Substitutions in a nanobody against a Streptomyces ANTAR domain protein

The target was an ANTAR domain-containing protein from Streptomyces, possibly represented here by a single domain.

Target sequence: MSESEPERILHLQEEVDQLKEAIASHAVVDQAIGMVVALGRVSPDEGWAVLKEVSQHTNIKLRNVADLILVWGRSGDMPPEIRAELADALERYGPTQIPGAPPAG

Starting nanobody sequence: QVQLVESGGGLVQAGGSLRLSCAASGYVSDIRTVGWYRQAPGKERELVAGIKWRSGTTYYADSVKGRFTISRDNAKNTVYLQMNSLKPEDTAVYYCAANLFFDPDKYYWGQGTQVTVSS

Computed backbone of the complex, before any changes:
Amino acid sequence: MSESEPERILHLQEEVDQLKEAIASHAVVDQAIGMVVALGRVSPDEGWAVLKEVSQHTNIKLRNVADLILVWGRSGDMPPEIRAELADALERYGPTQIPGAPPAG
Amino acid sequence: QVQLVESGGGLVQAGGSLRLSCAASGYVSDIRTVGWYRQAPGKERELVAGIKWRSGTTYYADSVKGRFTISRDNAKNTVYLQMNSLKPEDTAVYYCAANLFFDPDKYYWGQGTQVTVSS
Repeated sequence: MSESEPERILHLQEEVDQLKEAIASHAVVDQAIGMVVALGRVSPDEGWAVLKEVSQHTNIKLRNVADLILVWGRSGDMPPEIRAELADALERYGPTQIPGAPPAG
Repeated sequence: QVQLVESGGGLVQAGGSLRLSCAASGYVSDIRTVGWYRQAPGKERELVAGIKWRSGTTYYADSVKGRFTISRDNAKNTVYLQMNSLKPEDTAVYYCAANLFFDPDKYYWGQGTQVTVSS
């Protein structure tokens, strides 16, 4: 039941690697939220909701949706089905973008 | 790239009606909202009515509620402003404008159409 010291060190190393991967994945998603906030004129919470909705409707993992948005930010390229889902989500979550109209409540 | 062309303006008697059209061309699938604005001589441009392109959700300024109706025909990529019970105070140049989902710093304006309401 007790681990040897070498087995304990290996287990801890695996845990550190798993935590490093989780941090990297979280950073990519946070960067994509920032892109959605800027392009959609939405709050960070709404940007998060937009990403989740796109992921759910396309059946593409959230990290991969985020990667595609970041690629689009650099190159302008986005798969048409992702672009369409993003536009649909921004329509539902975004405030009125017409100057002079009150914000959506 | 989106281009907007207004039409339907003219001279009308008070109490009359006009229908303005705003025809959109180019990357119309990127349109987020379309709004009608007006500017009377010596006044600031003001939003009159707006519509979200995909959902059809509308907005009206208080001064036109119950008299004006904004609508769209997606087959023709055209937004209409039906103006009823017109008053001399509605006299202005009317502009349509659109913004896009994926170019937040760009607003696309039409050239404007004159509406003149005589008493």

The site on the target combined a helical surface (M35, V36, A38–G40, W72 and much of R83–E91) with loop residue R41 and the proline-rich loop P95–P102. Residues are numbered sequentially along each chain, without an antibody numbering scheme. All structures and outcomes here were computed, and none was measured in an assay. Each design was made from, and compared with, the best one so far, called the incumbent.

Design 1. G50I and F101W together came out far behind the starting nanobody in the prediction. In the binder, CDR2 residue G50 had grazed target I98, while CDR3 residue F101 had rested against target A87, L90 and E91. Both substitutions added bulk, so crowding was plausible, but no reliable complex emerged to show it.

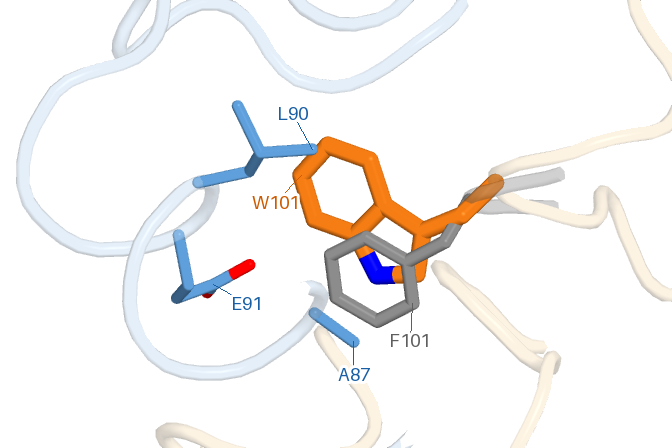
F101W is shown near target A87, L90 and E91, with the old side chain gray, the new one orange and target residues blue. These views use one predicted model apiece and draw its polar contacts as dashes; a bond that most other predictions lack is treated as absent in the text.

Design 2. The predicted effect of D30H, Y59L and F101L was strongly negative. Binder D30, in CDR1, had formed a salt bridge with target R83, and Y59, in CDR2, had lain against target A101 and P102. An acid and two aromatic rings went at once, and with the binding mode uncertain, no single loss could be blamed.

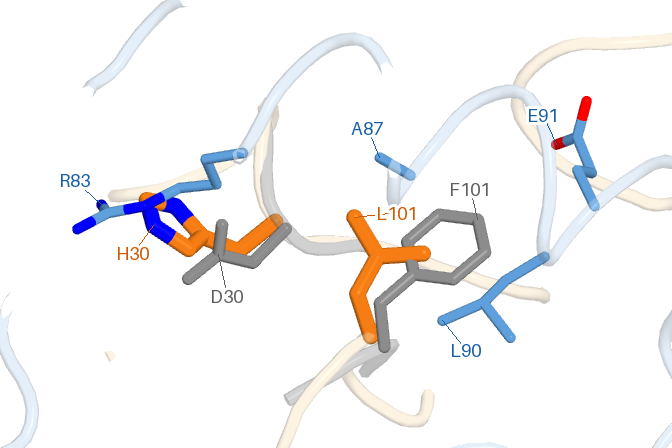
F101L and D30H are shown with target R83, A87, L90 and E91.

Design 3. G35K, in CDR1, put the nanobody far behind in the prediction. The glycine had made no lasting contact with the target, and the lysine variant could not be placed with confidence. A long, charged side chain probably lacked room there or disturbed neighboring binder residues.

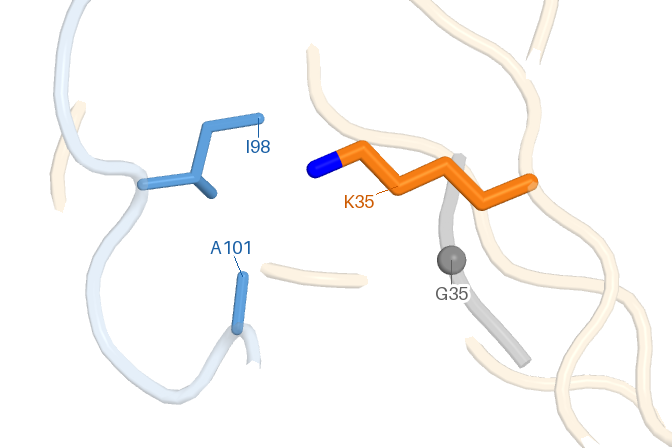
G35K is shown with target I98 and A101.

Design 4. Combining Y59N, P104M and D105Y had a negative predicted effect. In CDR3, P104 had sat against target L39 and R41, and D105 had paired with R41's positive charge. The substitutions removed that pairing, a rigid proline and the binder's ring at 59, but without a dependable pose their costs could not be separated.

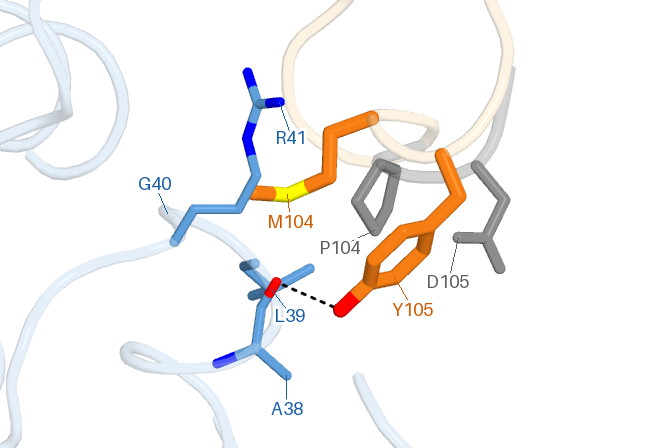
P104M and D105Y are shown with target A38, L39, G40 and R41.

Design 5. With G50M and R54H, the design came out far behind in the prediction and its placement was uncertain. R54, in CDR2, had stretched along target A87, D88 and E91, forming a salt bridge with D88. Shorter, mostly neutral histidine seemed a poor match for that acidic patch, although enlarging binder G50 could also have been responsible.

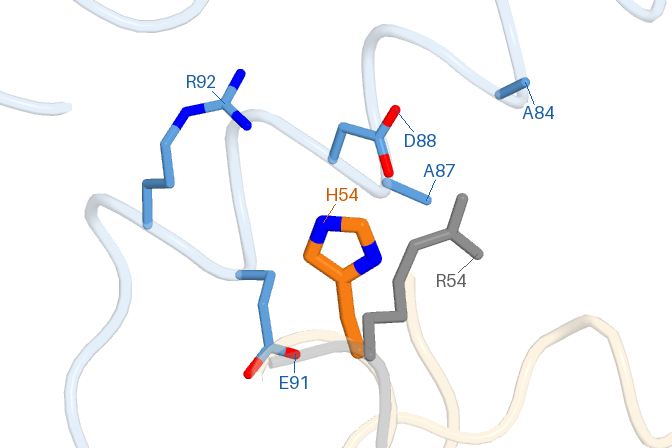
R54H, laid onto the earlier design's pose, is shown with target A84, A87, D88, E91 and R92.

Design 6. Y107D, in CDR3, came out ahead in the prediction and became the incumbent. The tyrosine had leaned on target P99, which the aspartate scarcely reached. The ring was evidently dispensable, but the contacts did not explain the gain.

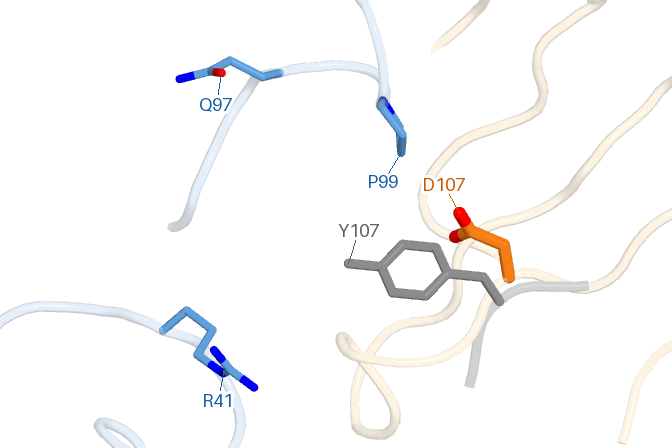
Y107D is shown with target R41, Q97 and P99.

Design 7. For T57S with F101L, the predicted effect was negative. Binder position 57, in CDR2, had no persistent target contact either way. L101 kept target A87 and L90 but lost E91. Binder R32 also lost its hydrogen bond to the target's P95 backbone, and binder F102 left target A87. Leucine may have covered too little of the helix, though it was not tested alone.

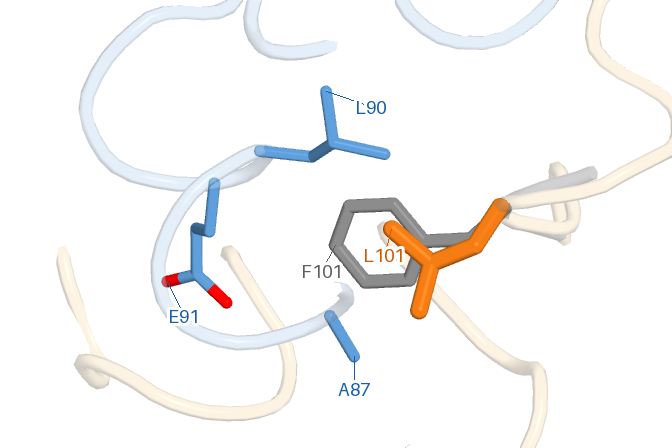
F101L is shown with target A87, L90 and E91.

Design 8. F102P had a large negative predicted effect. This CDR3 phenylalanine had occupied a largely hydrophobic patch formed by target W72, R83, L86, A87 and L90. The variant gave no trustworthy complex, perhaps because proline could not fill the patch and constrained the loop's backbone.

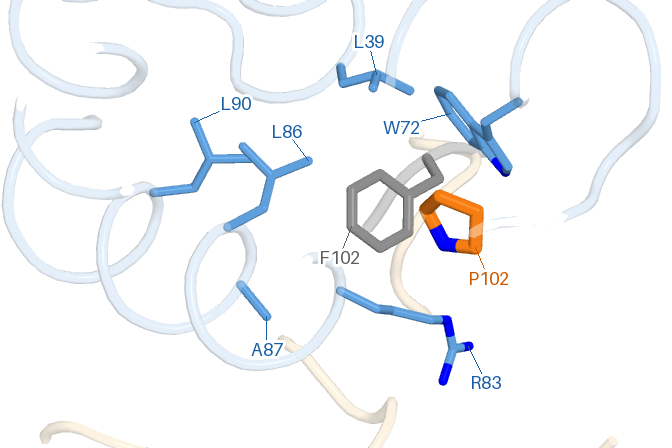
F102P is shown with target L39, W72, R83, L86, A87 and L90.

Design 9. F102M left the design behind the incumbent in the prediction. Methionine kept target W72 and reached L39 but gave up R83, L86, A87 and L90. Binder R32 lost its bond to target P95, and binder F101 its packing against target E91. In this background, the flexible side chain apparently filled the patch less well than the ring.

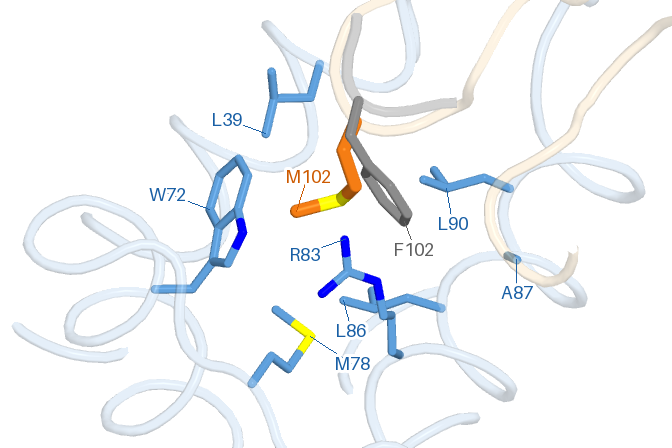
F102M is shown with target L39, W72, M78, R83, L86, A87 and L90.

Design 10. R32L, N99G and D105G came out far behind in the prediction. Binder R32, in CDR1, had hydrogen-bonded to the target backbone at P95 and Q97, which a leucine side chain cannot do. In CDR3, N99 had touched target P99 and D105 had paired with target R41. Lost polar contacts or a glycine-loosened loop might have been responsible, but no credible pose was available to decide.

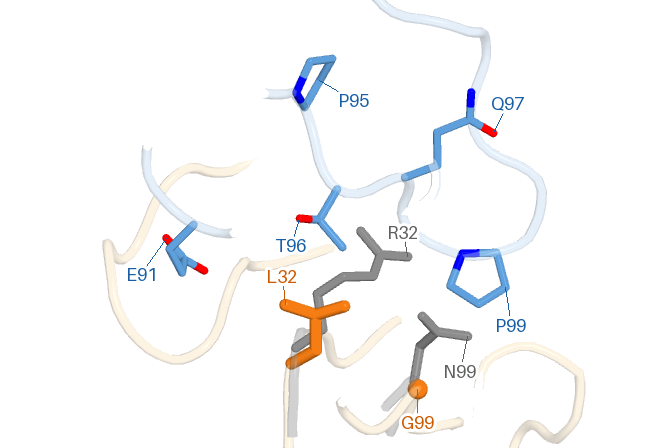
R32L and N99G are shown with target E91, P95, T96, Q97 and P99.

Design 11. The predicted effect of K52R, N99D and F102M was positive, and all were carried into the new incumbent. In CDR2, R52 kept the lysine's salt bridge to target E91 and added a hydrogen bond to its backbone, as arginine's broader charged group allows. Binder D99 still touched target P99. M102 now lay among target V36, L39, W72, L86 and L90, a fuller hydrophobic setting than in design 9. Binder D30 gained packing against target R83, while D105 lost its bridge to target R41. Methionine's value thus seemed to depend on the accompanying substitutions.

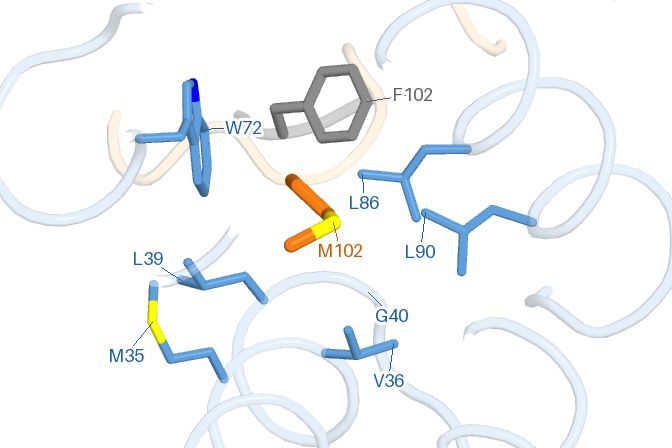
F102M is shown with target M35, V36, L39, G40, W72, L86 and L90.

Design 12. T33R, in CDR1, fell far behind in the prediction. The threonine had fitted against target I98 and P99, and with arginine the complex could not be modelled reliably. That nonpolar stretch of loop probably had no room for a long, charged side chain.

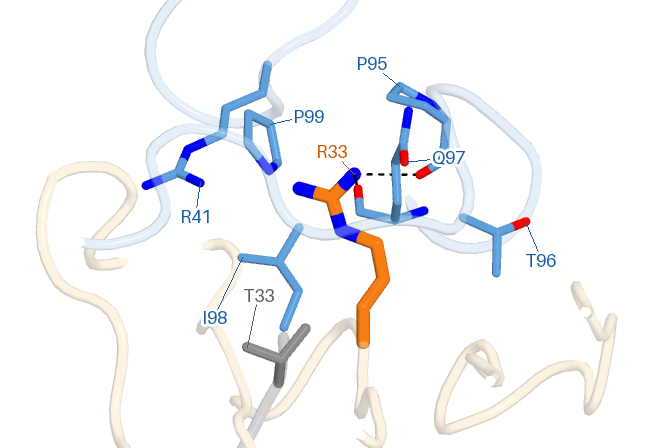
T33R is shown with target R41 and P95 through P99.

Design 13. Y59V came out about level in the prediction and was not kept. The binder's valine exchanged the tyrosine's contacts with target A101 and P102 for one with I98. Either form of nonpolar packing appeared to serve.

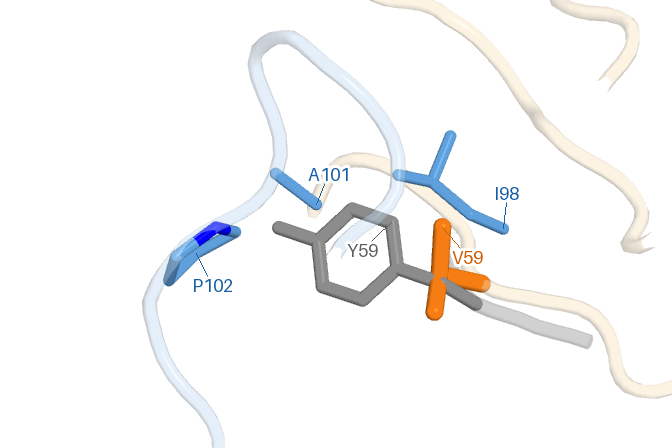
Y59V is shown with target I98, A101 and P102.

Design 14. Together, I51F, R52K and M102F had a negative predicted effect. Binder position 51, in CDR2, only brushed target I98 before and after. K52 kept the bridge to target E91, but its backbone hydrogen bond went to T96 instead. F102 regained target R83 and A87 while losing V36 and L39. Binder D30 and D99 also lost packing against target R83 and P99, respectively. This was consistent with R52 and M102 working well together, although I51F confounded the comparison.

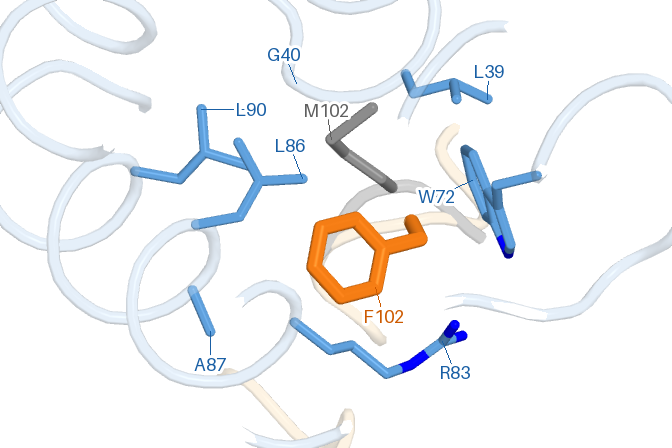
M102F is shown with target L39, G40, W72, R83, L86, A87 and L90.

Design 15. The predicted effect of F101Y was roughly neutral, so the incumbent stayed. Tyrosine preserved the packing against target A87, L90 and E91 and added a hydrogen bond to E91. That bond may merely have replaced one to water.

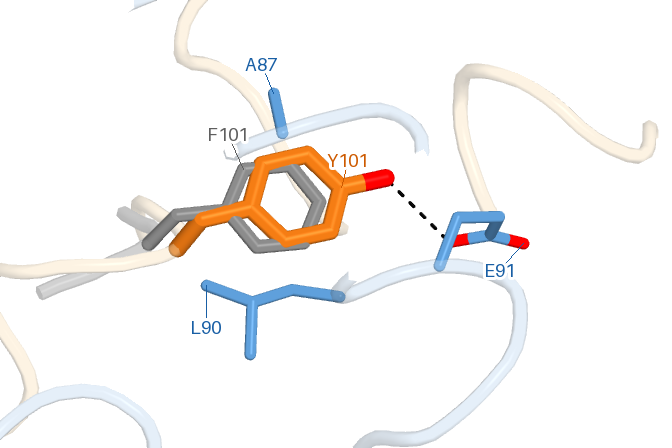
F101Y is shown with target A87, L90 and E91.

Design 16. D30S with D103E came out ahead in the prediction, and both were kept. Binder S30 gave up the salt bridge to target R83 but stayed against it, joined by binder Y27. In CDR3, E103 just reached target L39, whereas the aspartate had made no stable contact. Binder S55 gained packing against target E91, D105 recovered its bridge to target R41, and D99 left target P99. The gain may have come from these wider adjustments, and neither substitution could be credited alone.

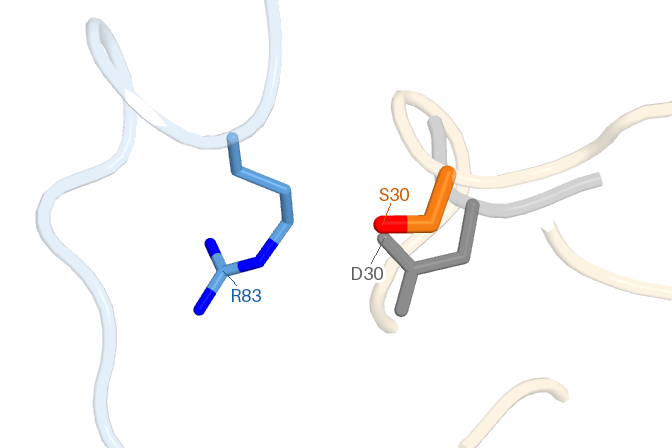
D30S is shown with target R83.

Design 16 was the best overall, carrying D30S, K52R, N99D, F102M, D103E and Y107D. It came out far ahead of the start in the prediction, with a confidently modelled interface.

Final nanobody sequence: QVQLVESGGGLVQAGGSLRLSCAASGYVSSIRTVGWYRQAPGKERELVAGIRWRSGTTYYADSVKGRFTISRDNAKNTVYLQMNSLKPEDTAVYYCAADLFMEPDKDYWGQGTQVTVSS

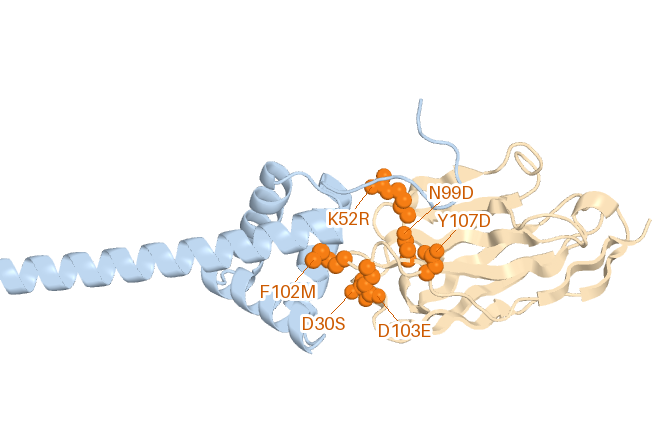
The final complex is shown with the target pale blue, the binder pale orange and side chains that differ from the start as orange spheres.

On the target's helices, the predictions favored hydrophobic side chains beside positively charged ones. Binder position 101 did best with phenylalanine or tyrosine over target A87, L90 and E91. Position 102 suited a sizable nonpolar residue near target W72, with methionine favored only alongside R52 and D99. Binder R52 and R54 met the target's acidic E91 and D88, supported by S55. At the edges, binder P104 and D105 engaged target R41, while target R83 did not require an acidic partner.

Along the target's proline-rich loop, the favored design kept backbone hydrogen bonds from binder R32 and framework Y37, with packing from T33, framework L47 and Y59, where valine also served. The predictions argued against long, charged residues at binder positions 33 and 35 and against proline at 102. Less certainly, since these were tested only in combinations, they discouraged enlarging binder G50 or stripping the charges from R32, R54 and D105.